Designing a minibinder against ApaG

The target is the bacterial protein ApaG: MDHLDPNRLIKIDVVTRFLPEQSDQESHRFVFAYDITISNQLNQPVQLLSRRWVVTDGNEHVQEIEGEGVVGEQPVIQPNESYQYTSGTVLATRVGSMYGHYTMETASGERFDAPIPAFTLAQPNALH

The starting minibinder is: GYIKIEFYAYEENENGEEEIKTFSFKAPKSLSEEEIIAILKKKYGSSQNYKILLSMLKDYLKRQ

Predicted structure:
Amino acid sequence: MDHLDPNRLIKIDVVTRFLPEQSDQESHRFVFAYDITISNQLNQPVQLLSRRWVVTDGNEHVQEIEGEGVVGEQPVIQPNESYQYTSGTVLATRVGSMYGHYTMETASGERFDAPIPAFTLAQPNALH
Amino acid sequence: GYIKIEFYAYEENENGEEEIKTFSFKAPKSLSEEEIIAILKKKYGSSQNYKILLSMLKDYLKRQ
């Protein structure tokens, strides 16, 4: 039987928001939040070990963030369950993008990267 | 359940250099808003980014 990469059964959904109250165009400060839902469609538990993000702003400045876990934990996500947290960042530009991955391990000991597809952070009027 | 919020921002370290910092916050959803804010203030009240963290928390609570 062909082996399927386990990352194909980790679904990552991201919903972004612009936070105008803490943003200031004159200070070049644009604050965004994003709600992340990680769904385990494998038939075994999976543990989130670490994450890596690549953030690119509208001036093409690139920043990289990595670390163990998320929100101070390395959650074990059971089959057919989801893990949700909210994250955020500050950009110097009204538009930017993020992508990355979570490094995960199955209960059987297989390590893999679950890719986070690129998503846009944008002030509502910046793309018009 | 728990409120789970993370934030990435640069802060100036003791040597005057910018350093990317991860802010992580958890609190039981069963607590009152005042109690949850008090926990945030205890952990990050002296941070250069406290106002942003508080705004993120209030945004989260409004959407519940």
């Amino acid at each position: 039987m062909d082996h399927l990469d386990p990352n194909r059964l980790i679904k990552i959904d991201v919903v972004t928001r612009f936070l105008p109250e803490q943003s200031d165009q004159e200070s070049h400060r644009f604050v965004f939040a994003y709600d992340i839902t990680i769904s385990n469609q494998l038939n075994q538990p999976v543990q989130l070990l670490s994450r890596r993000w690549v953030v690119t702003d509208g001036n093409e400045h690139v920043q990289e963030i990595e670390g163990e876990g998320v929100v101070g934990e390395q959650p074990v996500i059971q089959p057919n369950e989801s893990y949700q947290y909210t994250s955020g960042t500050v950009l110097a530009t009204r538009v930017g993008s993020m992508y990355g991955h979570y490094t995960m391990e199955t209960a059987s000991g297989e390590r893999f990267d679950a890719p986070i597809p690129a998503f846009t952070l944008a002030q509502p009027n910046a793309l018009h | 359940g728990y409120i789970k919020i993370e934030f990435y921002a640069y802060e100036e370290n003791e040597n005057g250099e910018e350093e990317i910092k991860t802010f992580s916050f958890k609190a039981p959803k069963s607590l009152s808003e005042e109690e949850i804010i008090a926990i945030l203030k205890k952990k990050y009240g002296s941070s250069q980014n406290y106002k942003i963290l508080l705004s993120m928390l209030k945004d989260y609570l409004k959407r519940q």

Every structure and outcome described here is computed rather than measured.

1. The first variant is E6R+T22M+K51R. Binder E6, on the first strand, forms a salt bridge with target R51, while binder T22 and K51 only graze the target. If these changes are made, the target is predicted to find the binder a far looser partner. No reliable bound arrangement emerges, possibly because R6 brings positive charge up against target R51. The starting sequence remains the working design.

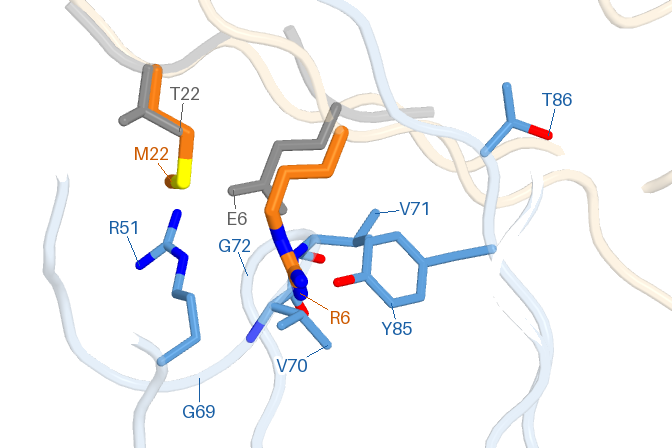
E6R+T22M overlaid on the earlier pose near target R51, V71 and Y85, with old side chains gray, new ones orange and target residues blue. These views use one predicted model apiece and draw its polar contacts as dashes; some don't hold up in repeat predictions, and the text doesn't count them.

2. K4E+Y8Q+Y10F alters the first strand, where K4 lies against target V71, Y83 and Y85, Y8 hydrogen-bonds to target R51 and W53, and Y10 meets target Q63. Once this variant is adopted, modelled binding is much looser. E4 sits near the like charge of target E73, and Q8 loses the tyrosine's side-chain hydrogen bonds; either could contribute.

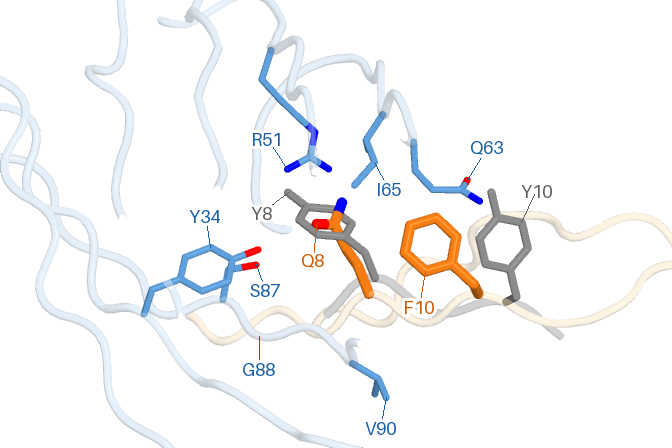
Y8Q+Y10F near target R51, Q63 and I65.

3. K4L changes only the lysine resting on target V71, Y83 and Y85. Think of it as a predicted upgrade to binding. Leucine keeps those neighbours and the backbone pairing with target T86, and probably suits this hydrophobic patch better than a charged chain. This becomes the working design.

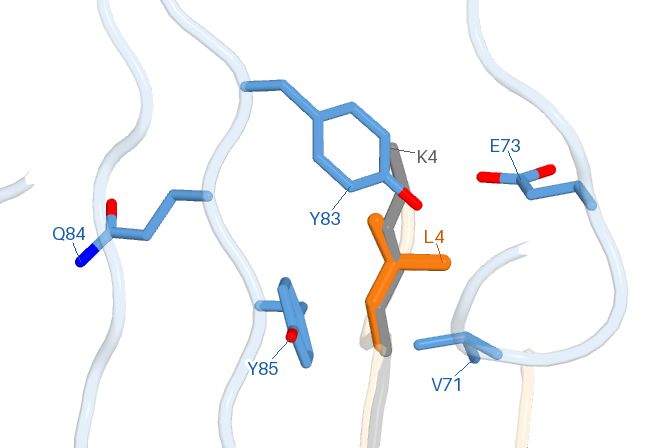
K4L beside target V71, Y83 and Y85.

4. K51S shortens a lysine on the binder's second helix that brushes target Q22. It is worth a look, because it doesn't move predicted binding. Serine is equally peripheral, suggesting the lysine contributes little. The change is not kept.

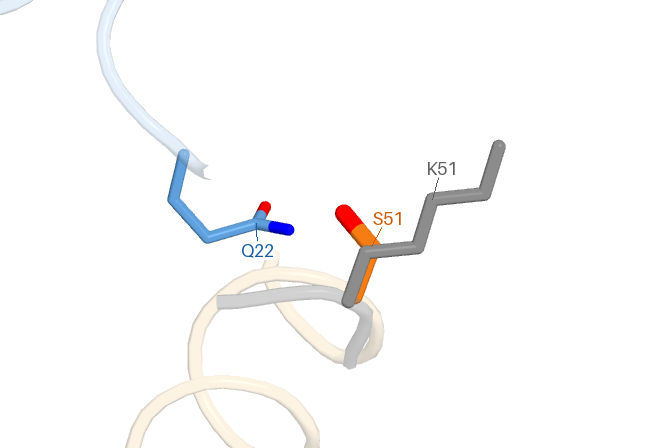
K51S beside target Q22.

5. In I5L+I20L+S55T, binder I5 skims target V71 and T86, I20 lies against target Q63 and I65, and S55 meets target Q22. The variant is predicted to leave the binder better able to bind. L5 settles onto T86, L20 keeps the same partners, and T55 reaches target E21 and hydrogen-bonds to Q22. A snugger fit may explain the gain, though no single change can be credited. All three are carried forward.

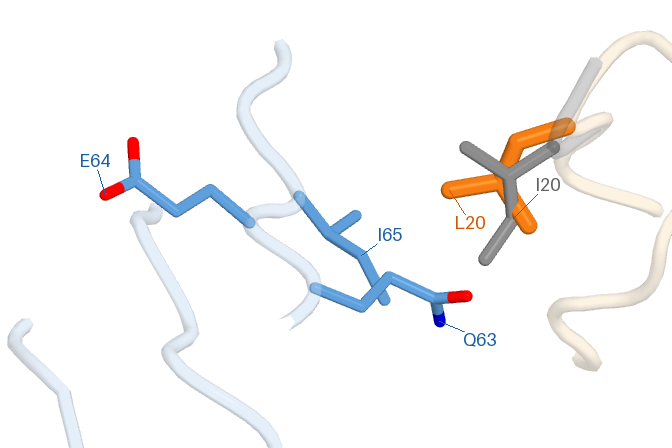
I20L beside target Q63 and I65.

6. Y8N replaces the binder tyrosine that hydrogen-bonds to target R51 and W53 and covers I65. For this binder, it is computed to be binding-neutral. N8 loses W53 but bonds to R51 and target S87, while binder E6 and T22 gain hydrogen bonds. This polar network may compensate for the missing ring. The working design keeps Y8.

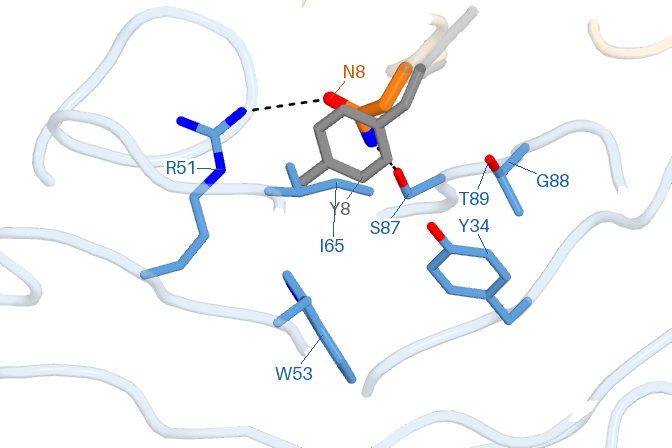
Y8N among target R51, W53, I65 and S87.

7. L5A+S24T+I52A changes binder residues touching target T86, V71, and Q22 plus V31, respectively. With these engineered in, the target is expected to find the binder a looser partner. T24 still meets V71, but A5 pulls back from T86 and A52 no longer reaches V31. Lost hydrophobic bulk is a plausible cause.

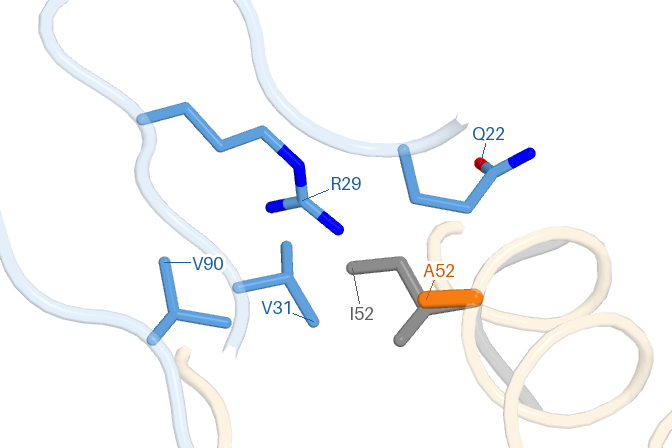
I52A near target Q22 and V31.

8. I52F enlarges the same helix residue, which sits between target Q22 and V31. Once it is adopted, the binder is predicted to bind more loosely. F52 contacts target V31 and V90, while binder F7 loses V31 and T89. The ring may crowd a space that isoleucine fills comfortably.

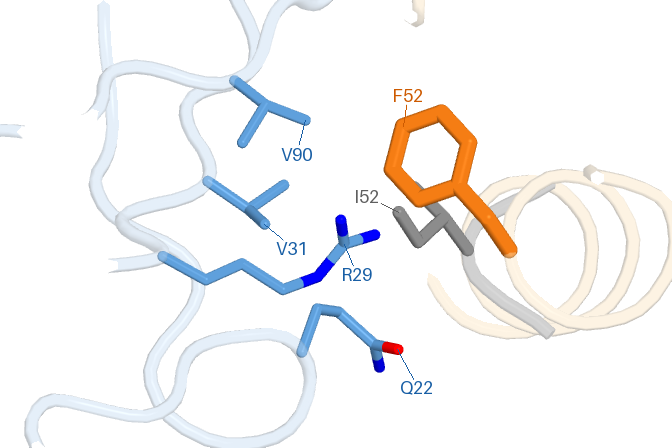
I52F near target Q22, V31 and V90.

9. L4F+L5A+F7L returns to the first strand: L4 occupies the target's V71, Y83 and Y85 patch, L5 touches target T86, and F7 spans target V31 and G88 to V90. Think of this as a large downgrade to modelled binding. F4 extends to target E73, A5 recedes, and L7 retains only G88. Poorer coverage of the target's strand may matter, as may bulk at position 4.

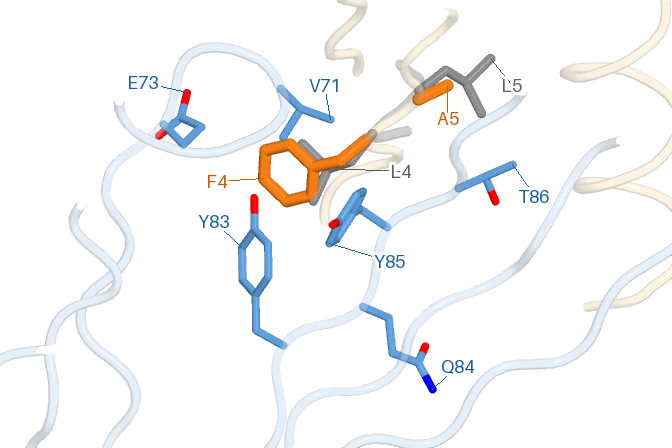
L4F+L5A near target V71, Y83, Y85 and T86.

10. E6M+A9G replaces the glutamate that pairs with target R51 and hydrogen-bonds to the V71 backbone, along with an alanine grazing target V90. It is worth a look, because it improves predicted binding. M6 gives up the salt bridge to lie against target V70, V71, Y85 and S87, keeping its backbone bonds to T86 and G88; G9 makes no lasting contact. Hydrophobic burial may outweigh the lost charge pair, although the glycine's share is unknown. Both enter the working design.

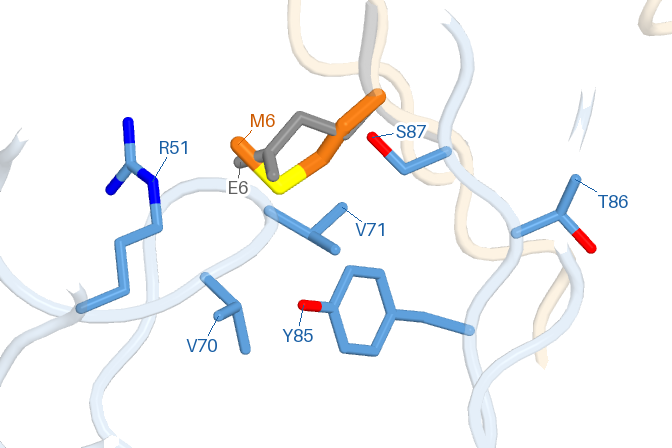
E6M among target R51, V70, V71 and Y85.

11. K51S comes up again, with the binder lysine still at the fringe of target Q22. The variant is predicted to leave the binder just as able to bind. S51 now hydrogen-bonds to Q22, but such an edge bond may offer little over water. K51 stays.

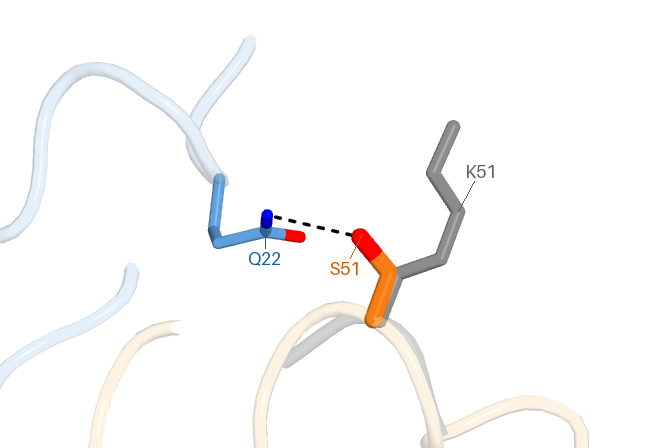
K51S next to target Q22.

12. Y8N+I36K changes the tyrosine contacting target R51, W53 and I65, and a first-helix residue away from the interface. For this binder, the pair is predicted to hinder binding severely. N8 keeps I65 and its backbone pairing but loses R51 and W53, and K36 makes no steady contact. Asparagine may need the glutamate it previously had at position 6, or K36 may disturb the binder's fold.

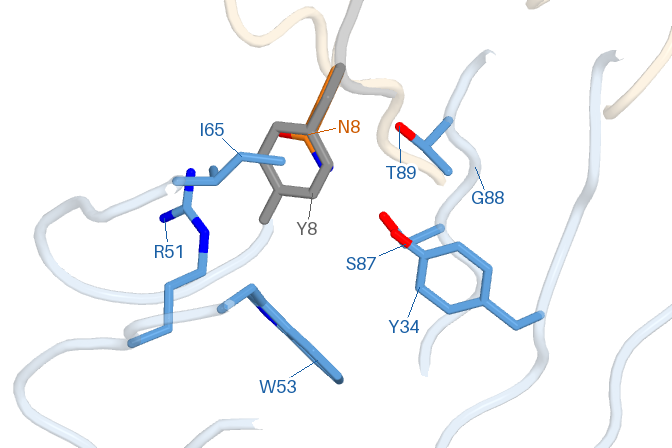
Y8N near target R51, W53 and I65.

13. L4W puts the largest side chain in place of the leucine on target V71, Y83 and Y85. With it, the target is expected to find the binder a far looser partner. W4 keeps those neighbours and adds target E73, so the contacts alone don't explain the drop. The ring may be too bulky, which would also fit the variant containing F4.

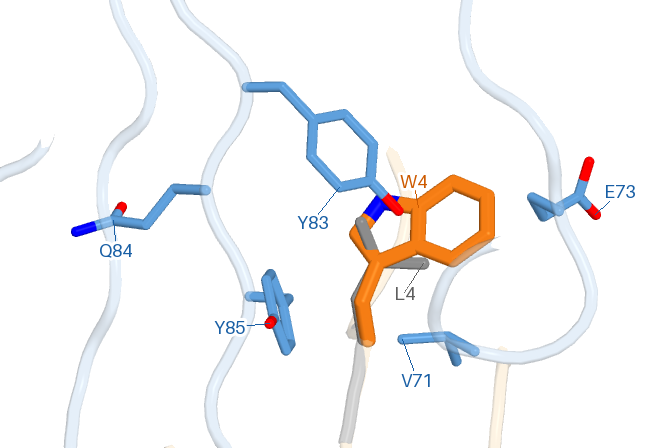
L4W beside target V71, E73, Y83 and Y85.

14. M6E+Y8N changes the methionine lying on target V70, V71, Y85 and S87 and the tyrosine at target R51, W53 and I65. Once this variant is adopted, modelled binding is about as before. E6 hydrogen-bonds to the V71 backbone and S87, and N8 to target Y34, S87 and G88. The two seem to form a workable polar alternative, but the working design keeps M6 and Y8.

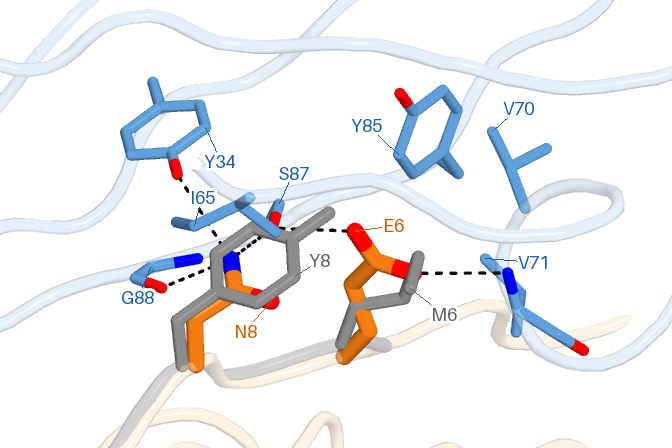
M6E+Y8N among target Y34, V71, S87 and G88.

15. In L20F+F25Y+Y60Q, binder L20 rests on target Q63 and I65, while F25 and Y60 only skim target V71 and T86. Think of it as a predicted downgrade. F20 and Y25 keep their partners and Q60 hydrogen-bonds to T86, but binder D59 and R63 lie less closely against target R17. The contacts single out no clear cause.

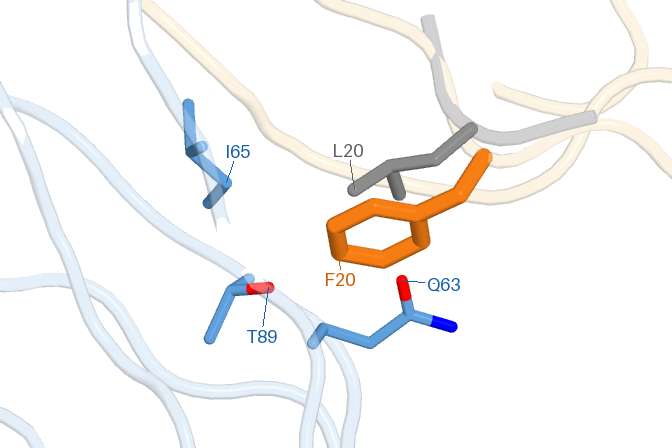
L20F beside target Q63 and I65.

16. K51S+D59Q alters the lysine near target Q22 and the aspartate salt-bridged to target R17. It is worth a look, because it leaves predicted binding essentially unchanged. S51 hydrogen-bonds to Q22 and Q59 to R17, suggesting that a neutral polar group can stand in for the charge. Neither is kept.

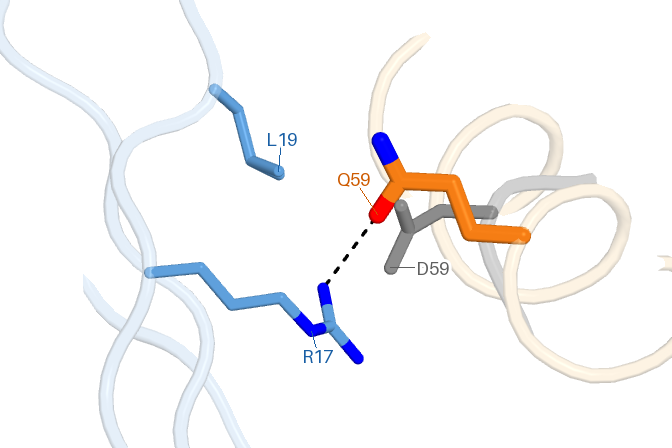
D59Q near target R17 and L19.

17. L20S+M56V+D59L changes binder residues contacting target Q63 and I65, S87 and G88, and R17, respectively. The variant is predicted to leave the binder much less able to bind. S20 loses I65, V56 shifts to target T86, and L59 cannot hydrogen-bond to R17. Binder L4 also loses Y83, Y85 and its backbone pairing with T86, so the combined changes may unseat the first strand.

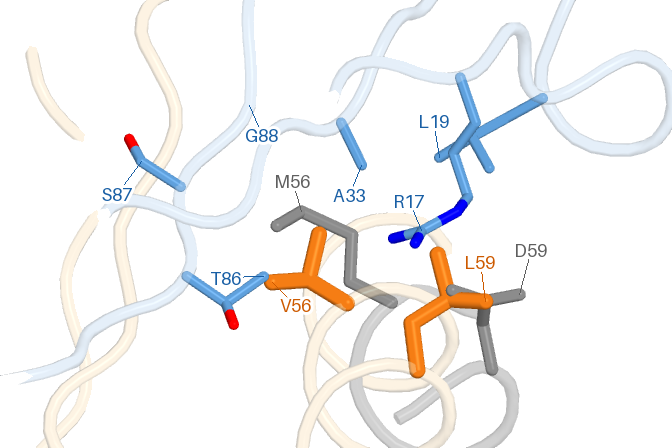
M56V+D59L near target R17, T86, S87 and G88.

18. Y60I replaces a second-helix tyrosine that just reaches target T86. For this binder, it is computed to be binding-neutral. I60 sits more firmly against T86 while binder D59 eases away from target R17, perhaps an even trade. The working design stands.

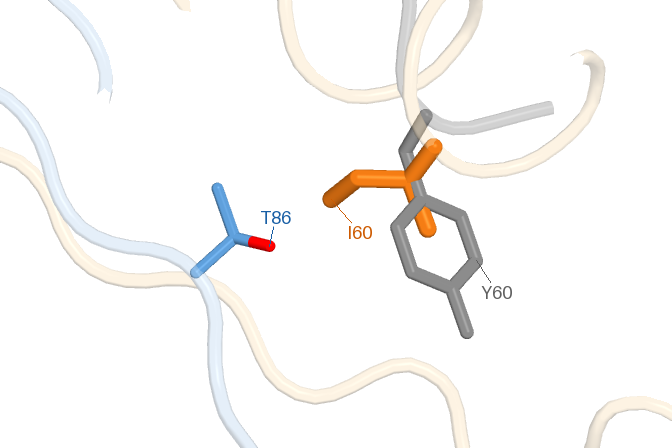
Y60I beside target T86.

The best design comes from variant 10 and carries K4L+I5L+E6M+A9G+I20L+S55T. It has a confidently modelled interface and is predicted to bind far better than the start: GYILLMFYGYEENENGEEELKTFSFKAPKSLSEEEIIAILKKKYGSSQNYKILLTMLKDYLKRQ

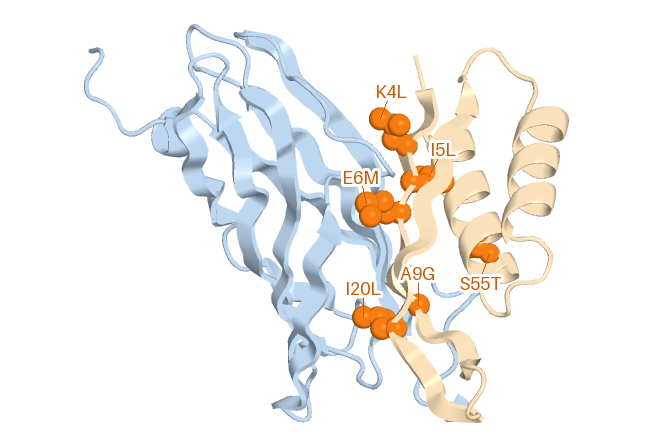
The final complex, with the target pale blue, the binder pale orange and side chains that differ from the start as orange spheres.

The predictions favor a binder whose first strand pairs with the target's backbone at T86 and G88, through binder positions 4, 6 and 8. Position 4 wants a medium aliphatic side chain, leucine, against target V71, Y83 and Y85. Methionine at 6 with tyrosine at 8 covers the target surface from V70 and Y85 to W53 and I65, though glutamate with asparagine does comparably well. The favored design also has L5 on target T86, F7 over G88 to V90, and L20 on I65.

On the second helix, the models favor isoleucine at 52 against target V31, T55 at target Q22, M56 over the target strand, and a hydrogen-bond acceptor at 59 for target R17. Positions 51 and 60 appear tolerant. The clearest changes to avoid are tryptophan at 4 and phenylalanine at 52. Glutamate or phenylalanine at 4, arginine at 6, and smaller side chains at 5, 7, 20, 52 or 56 are also suspect, though each appears only alongside other changes.